User: What surface does this nanobody cover on its target, the glutathione-dependent formaldehyde-activating protein of Tieghemostelium lacteum?

Target: MFEIHFNKHLLQTFKMSTTEDQQKQQLKTYNGSCHCKAITYEAEMDLSQGTGKCNCSICFKSRNWIAFIKDVNQFKLLTGKEMLGNYQFGKKTCTHHFCKACGVRVYLYGNMGNFDFICLNVPTIDNLSQKEFSELTIKCSNGASDDFYNQPEFFSHL

Starting nanobody: QVQLQESGGGLVQPGGSLRLSCAASGSISRMLFLGWYRQDPGKGRELVALIYANDAIWYAGSVKGRFTISRDNAKNTVYLEMSSLKPEDTAVYYCNAIQFLRGDGYPNFWGQGTQVTVSS

A model of the two together, with the target as the first chain:
Amino acid sequence: MFEIHFNKHLLQTFKMSTTEDQQKQQLKTYNGSCHCKAITYEAEMDLSQGTGKCNCSICFKSRNWIAFIKDVNQFKLLTGKEMLGNYQFGKKTCTHHFCKACGVRVYLYGNMGNFDFICLNVPTIDNLSQKEFSELTIKCSNGASDDFYNQPEFFSHL
Amino acid sequence: QVQLQESGGGLVQPGGSLRLSCAASGSISRMLFLGWYRQDPGKGRELVALIYANDAIWYAGSVKGRFTISRDNAKNTVYLEMSSLKPEDTAVYYCNAIQFLRGDGYPNFWGQGTQVTVSS
């Protein structure tokens, strides 16, 4: 009796909340930095939308773990603009930003022509605990085969 | 080479709903971005909804809460479910896919568009 009544109420609340949450981005404010703190930033984003890793050579060599930010003005560089290094290759649609002093990758800026975006390096976030980092959804993609959706055969080392 | 074809446009009253479909001739599972744009006569194309490769989704402020983008990789189809439609949603709607190929750039595929008209 109690369990049935409780479940019915929870299903109604869950259904309405899920529908609204699917349409509603829940932004939180994060602060981050490179290792030496020369570069600091503030970012507004919803980490529950997932994060990604990729086996392509730039992502693997850089140990990138990224979160996607479509609205670039949700990212604000606070200090250390003069310490930003820039790396581009290929068609130069993306600029990989790192700290020139400590080498840490902070973010990349991409421009597809149709729109621009930022991918933030998740480990540079300072206001998450190790437990919270471990609970983030990570999707591994097979960029080495130009497949950014499907998981590669080997991914545990990413 | 991927070809995209939109369908599901039409005439609808304000407050109504439509579901747009974008059928691809090839695999959409390899795309870095999938999106829907709309265009008023004499204006540029406006991005209204986007899926990034890890399924992160973005909506333009003007459609957030009313439109839902989704994908079905098995059917090679991208959808835009539109509800609570307003006259200002009247436009030609285009499906877009962007693939990133190292060395070859980023092939950018567009459909031919489907008309959506919202009139009282």

Reply: It covers a hydrophobic patch of strands and loops, including the target's I66, F68, M112, F115 and F117, and reaches K139, F148 and Y149 toward the C-terminus. Numbering is sequential along each chain, with no antibody scheme. All structures and outcomes here are computed at the interface, not measured.

User: What does N54→P do in the nanobody's CDR2?

Reply: It is expected to enhance affinity, and becomes the working design. Asparagine touches the target's K139, while proline also reaches Y149. Binder M31 and A53 engage Y149 too, although backbone hydrogen bonds to target K139 and Q49 disappear. Proline may stiffen the loop while giving the aromatic ring a nonpolar neighbor.

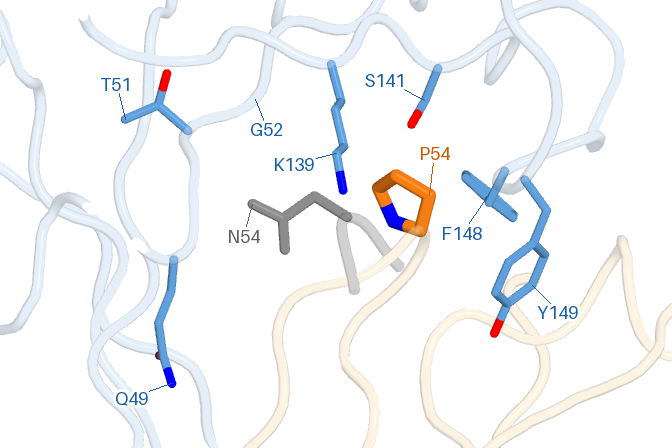
N54→P near target K139, F148 and Y149, with the old side chain gray, the new one orange and target residues blue. In every panel, a dashed line is a polar contact in that particular model; a bond that most other predictions lack is treated as absent in the text.

User: And A56→Q, in the same loop?

Reply: Predicted affinity is essentially unchanged, so alanine stays. It already touches the target's F68. Glutamine adds G50, T51 and a hydrogen bond to the F68 backbone, perhaps repaying only the cost of ordering a longer polar side chain.

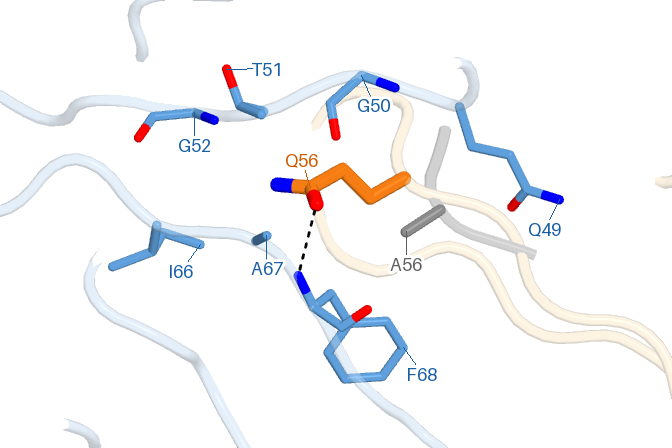
A56→Q beside target G50, T51 and F68.

User: What about Q99→R + F100→M + G105→E in CDR3?

Reply: Together they are expected to enhance affinity, and all join the working design. Glutamine has no stable partner, whereas R99 forms a salt bridge with the target's D146. M100 inherits phenylalanine's contact with target F148, and E105 rests against K91, which glycine only grazes. Binder G103 and D104 gain hydrogen bonds to target K91 and T93, while bonds to N114 drop away. Better charge matching is plausible, but this round cannot divide the credit.

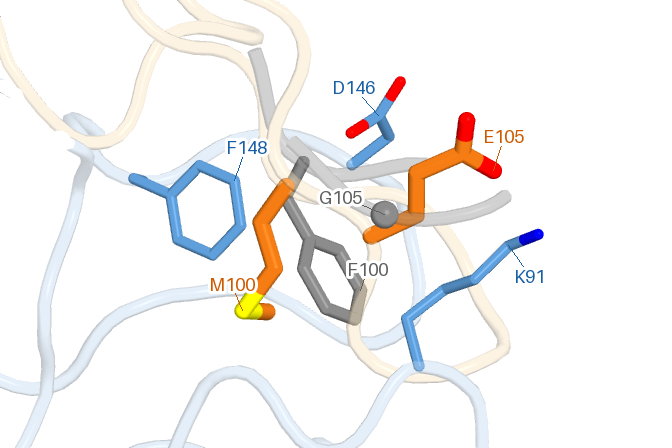
F100→M and G105→E with target K91, D146 and F148.

User: How does L50→F + W58→D + R99→K fare?

Reply: This combination is expected to reduce affinity sharply, and is set aside. The pose shifts. In CDR2, F50 keeps leucine's contact with the target's K70 but loses F115. D58 merely brushes K70, where tryptophan lies against K70 and D71 and hydrogen bonds to D71. Lysine fails to hold target D146, and binder R30 loses its own salt bridge there. Any of these losses could matter.

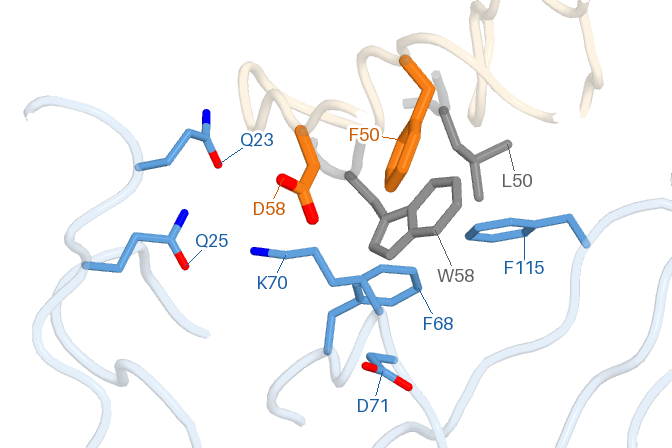
L50→F and W58→D near target K70, D71 and F115.

User: What happens with F33→L + Y52→F + A56→S?

Reply: A large reduction in affinity is expected, so none is kept. CDR1's F33 spans the target's F68, M112, F115 and F117, but leucine reaches only M112 and F115. In CDR2, F52 retains I66 and F68 and adds C119, and S56 still meets F68. An underfilled hydrophobic patch is a likely cause, though F33→L is not isolated.

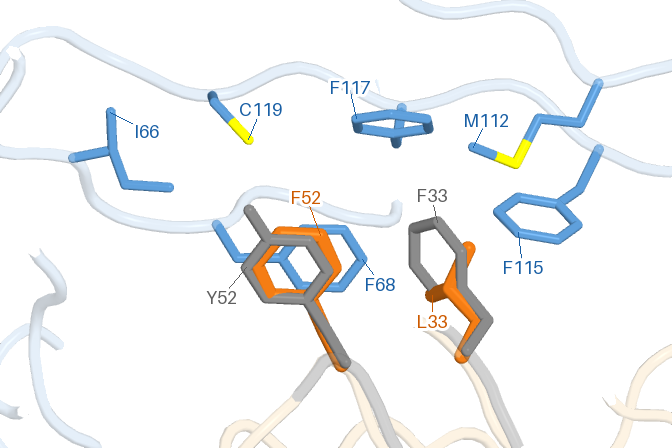
Y52→F and F33→L among target I66, F68, M112, F115, F117 and C119.

User: And S29→W + P54→V + A56→F?

Reply: Affinity is expected to stay about level, and the working design stands. CDR1's W29 keeps serine's backbone bond to the target's F148 and adds D147. V54 preserves proline's contacts and gains backbone bonds to K139 and F148, while F56 spreads from F68 onto G50 through G52 and K139. Binder M31, Y52 and A53 lose contacts, so gains and losses may cancel.

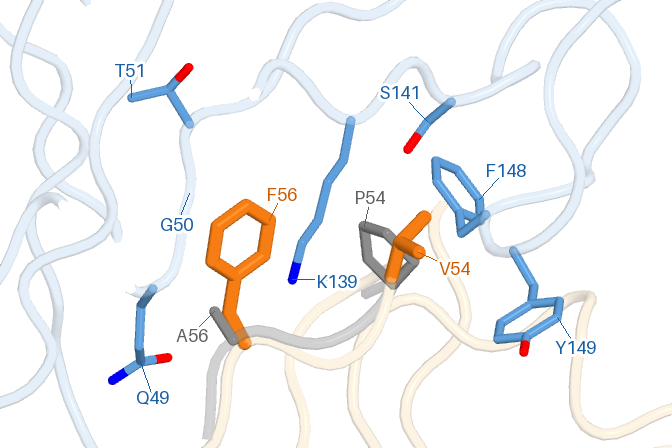
P54→V and A56→F near target G50, T51, K139, F148 and Y149.

User: What does R99→N do alone?

Reply: It is expected to reduce affinity greatly, so arginine remains. Asparagine gives up the salt bridge to the target's D146 and only skims F148. Binder R30 also loses some contact with D146, and M31 its bond to Y149. Arginine's long, charged side chain probably helps anchor this whole target loop.

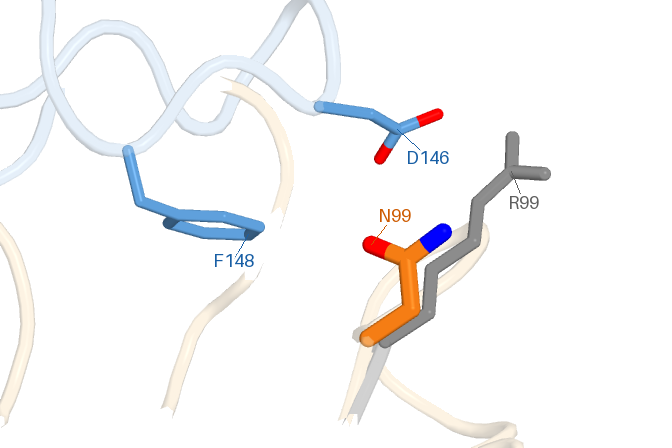
R99→N beside target D146 and F148.

User: What comes of M31→R + D55→E + I98→E?

Reply: Expected affinity falls steeply, and the replacements are dropped. The variant cannot be placed reliably, so its contacts are unknown. In the working design, M31's backbone bonds to the target's Y149, D55 pairs with K139, and I98 sits against M112 and F115. Putting a charge on that hydrophobic surface could be costly, but this is conjecture.

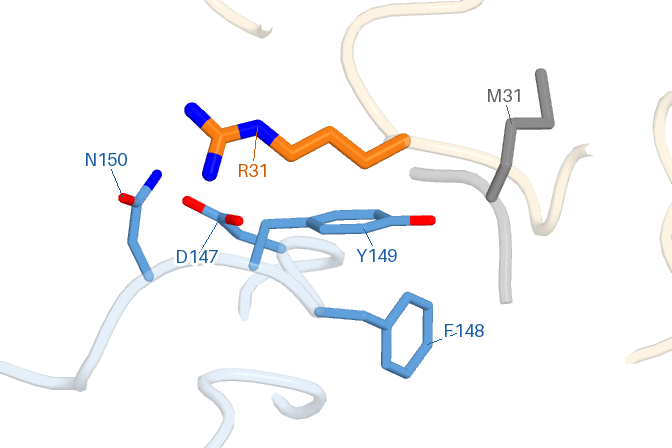
M31→R near target D147, F148 and Y149, with the variant overlaid on the earlier design's pose.

User: How about N108→F in CDR3?

Reply: No real change in affinity is expected, and asparagine is retained. It hardly reaches the target's M112, whereas phenylalanine contacts both M112 and F115. However, binder F33 loses M112 and Y37 loses N114, so the ring may just redistribute the packing.

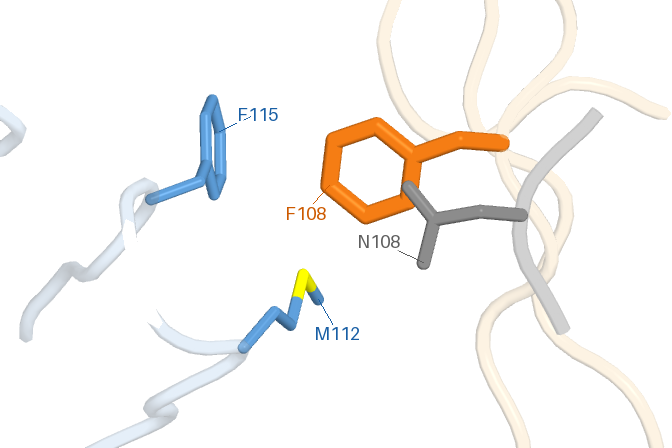
N108→F next to target M112 and F115.

User: What follows from S29→L + L50→Y + R99→K?

Reply: These are expected to reduce affinity substantially, leaving the working design as it is. L29 touches the target's Y149 but lacks serine's backbone bond to F148. Y50 keeps K70 and trades F115 for F68. With lysine at 99, both that position and binder R30 again lose their salt bridges to target D146. Positive charge alone seems insufficient, although lysine appears only alongside other replacements.

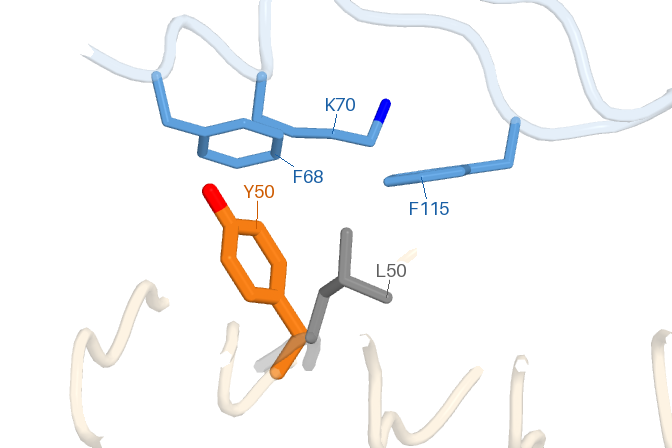
L50→Y with target F68, K70 and F115.

User: And S29→R + Y59→F + D104→H?

Reply: The set is expected to reduce affinity and is not carried forward. R29 keeps the backbone bond to the target's F148 and adds Y149, while CDR2's position 59 moves from target Q23 to Q22. In CDR3, histidine retains F89 but loses aspartate's hydrogen bonds with T93 and C94, and binder G103 lets go of K91. That loosened loop may explain the decline.

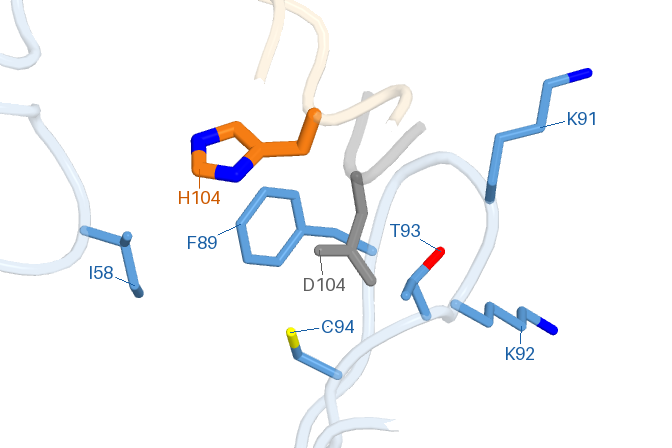
D104→H near target F89, K91, T93 and C94.

User: What about D104→A by itself?

Reply: Here too affinity is expected to drop, so aspartate stays. Alanine still touches the target's F89, but the bonds with T93 and C94 vanish. A methyl group cannot accept hydrogen bonds from the target backbone as a carboxylate does, which likely accounts for the loss.

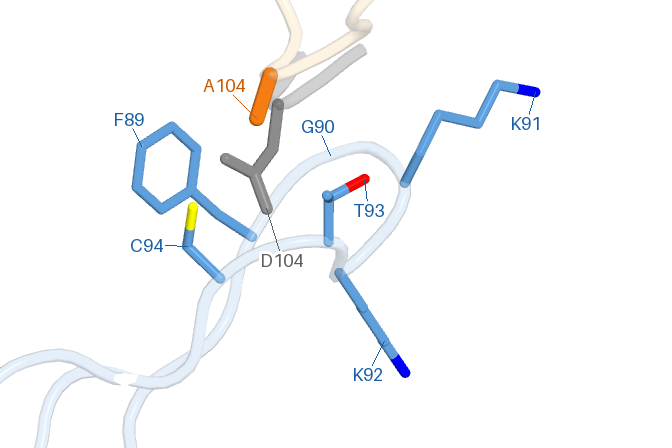
D104→A beside target F89, T93 and C94.

User: And D104→E?

Reply: Glutamate is also expected to reduce affinity, and is not adopted. It keeps the target's F89, its own backbone bond to T93 and a bond to the C94 backbone, and even reaches H96. Yet aspartate's side-chain bond to the T93 backbone is missing. The extra methylene probably spoils a precise fit.

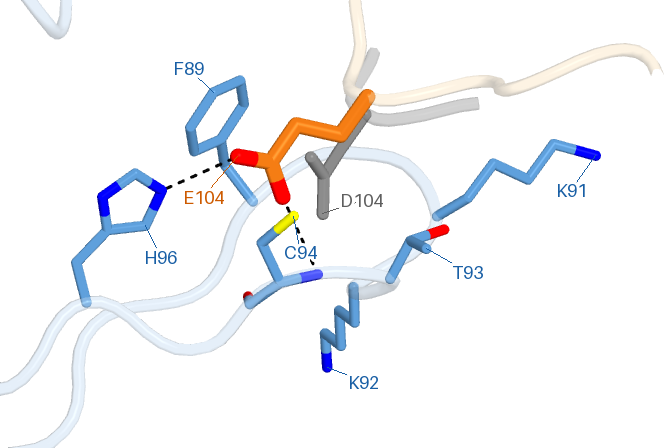
D104→E among target F89, T93, C94 and H96.

User: What does I98→F do in CDR3?

Reply: A reduction in affinity is expected, so isoleucine is kept. Phenylalanine maintains contact with the target's M112 and F115 and adds N114. The contacts do not explain this result, though the larger, flat ring may fit less comfortably.

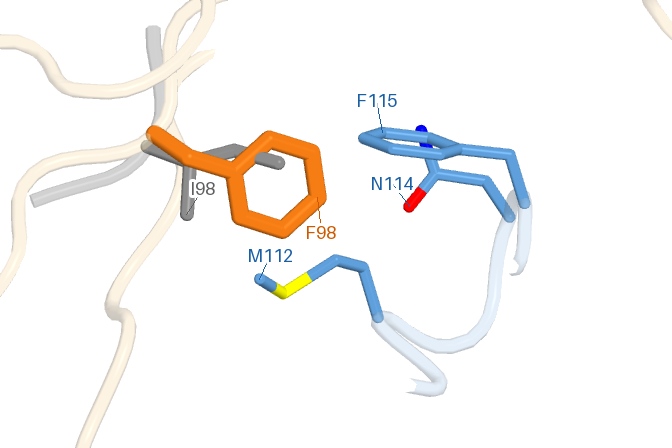
I98→F against target M112, N114 and F115.

User: How does Y52→F + I57→L + G103→L turn out?

Reply: Predicted affinity holds roughly steady, and the working design is unaltered. F52 again adds the target's C119 to I66 and F68. L57 lacks the backbone bond to Q49 that isoleucine makes in the working design, while L103 preserves glycine's backbone bond to K91. Since Y52→F is tolerated here, F33→L looks more suspect in the earlier round they share.

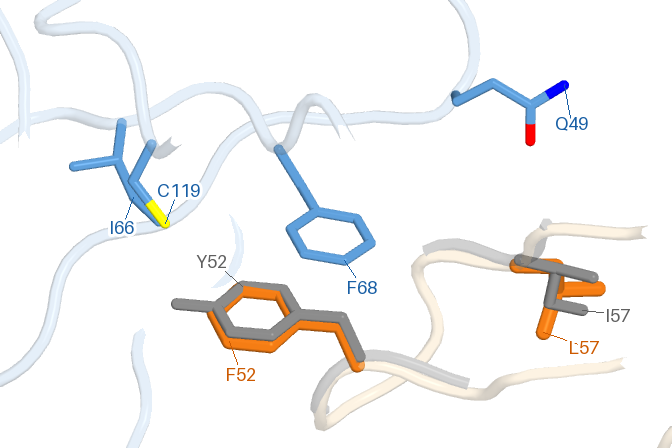
Y52→F and I57→L near target Q49, I66, F68 and C119.

User: Which design is best overall?

Reply: The one carrying N54→P + Q99→R + F100→M + G105→E. It is expected to enhance affinity greatly over the start, and its interface is modelled with confidence.

Final nanobody: QVQLQESGGGLVQPGGSLRLSCAASGSISRMLFLGWYRQDPGKGRELVALIYAPDAIWYAGSVKGRFTISRDNAKNTVYLEMSSLKPEDTAVYYCNAIRMLRGDEYPNFWGQGTQVTVSS

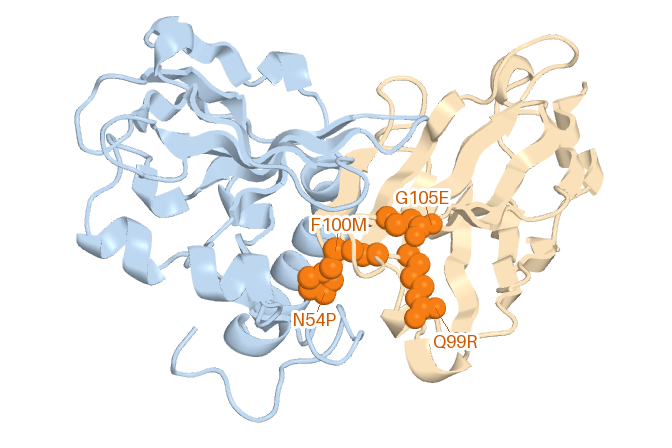
The final complex, with the target pale blue, the binder pale orange and side chains that differ from the start as orange spheres.

User: So what does this target want from a binder?

Reply: The predictions favor a well-fitted hydrophobic center with precise polar anchors around it. Binder F33, L50, I98 and an aromatic residue at 52 cover the target's patch around F68, M112 and F115, with W58 alongside at K70 and D71. Proline at 54 suits target K139 and Y149, and binder D55 supplies a salt bridge to K139.

The clearest preferences, backed by single replacements, are arginine at binder position 99 facing target D146, aspartate at 104 for the backbone of target T93 and C94, and isoleucine over phenylalanine at 98.

They disfavor swapping those anchors, even for residues of like charge. Less certainly, because the evidence comes from combinations, they argue against shrinking F33 or W58, enlarging L50, or placing a charge at 98. Extra bulk at 56 or 108 adds contacts without an expected gain in affinity.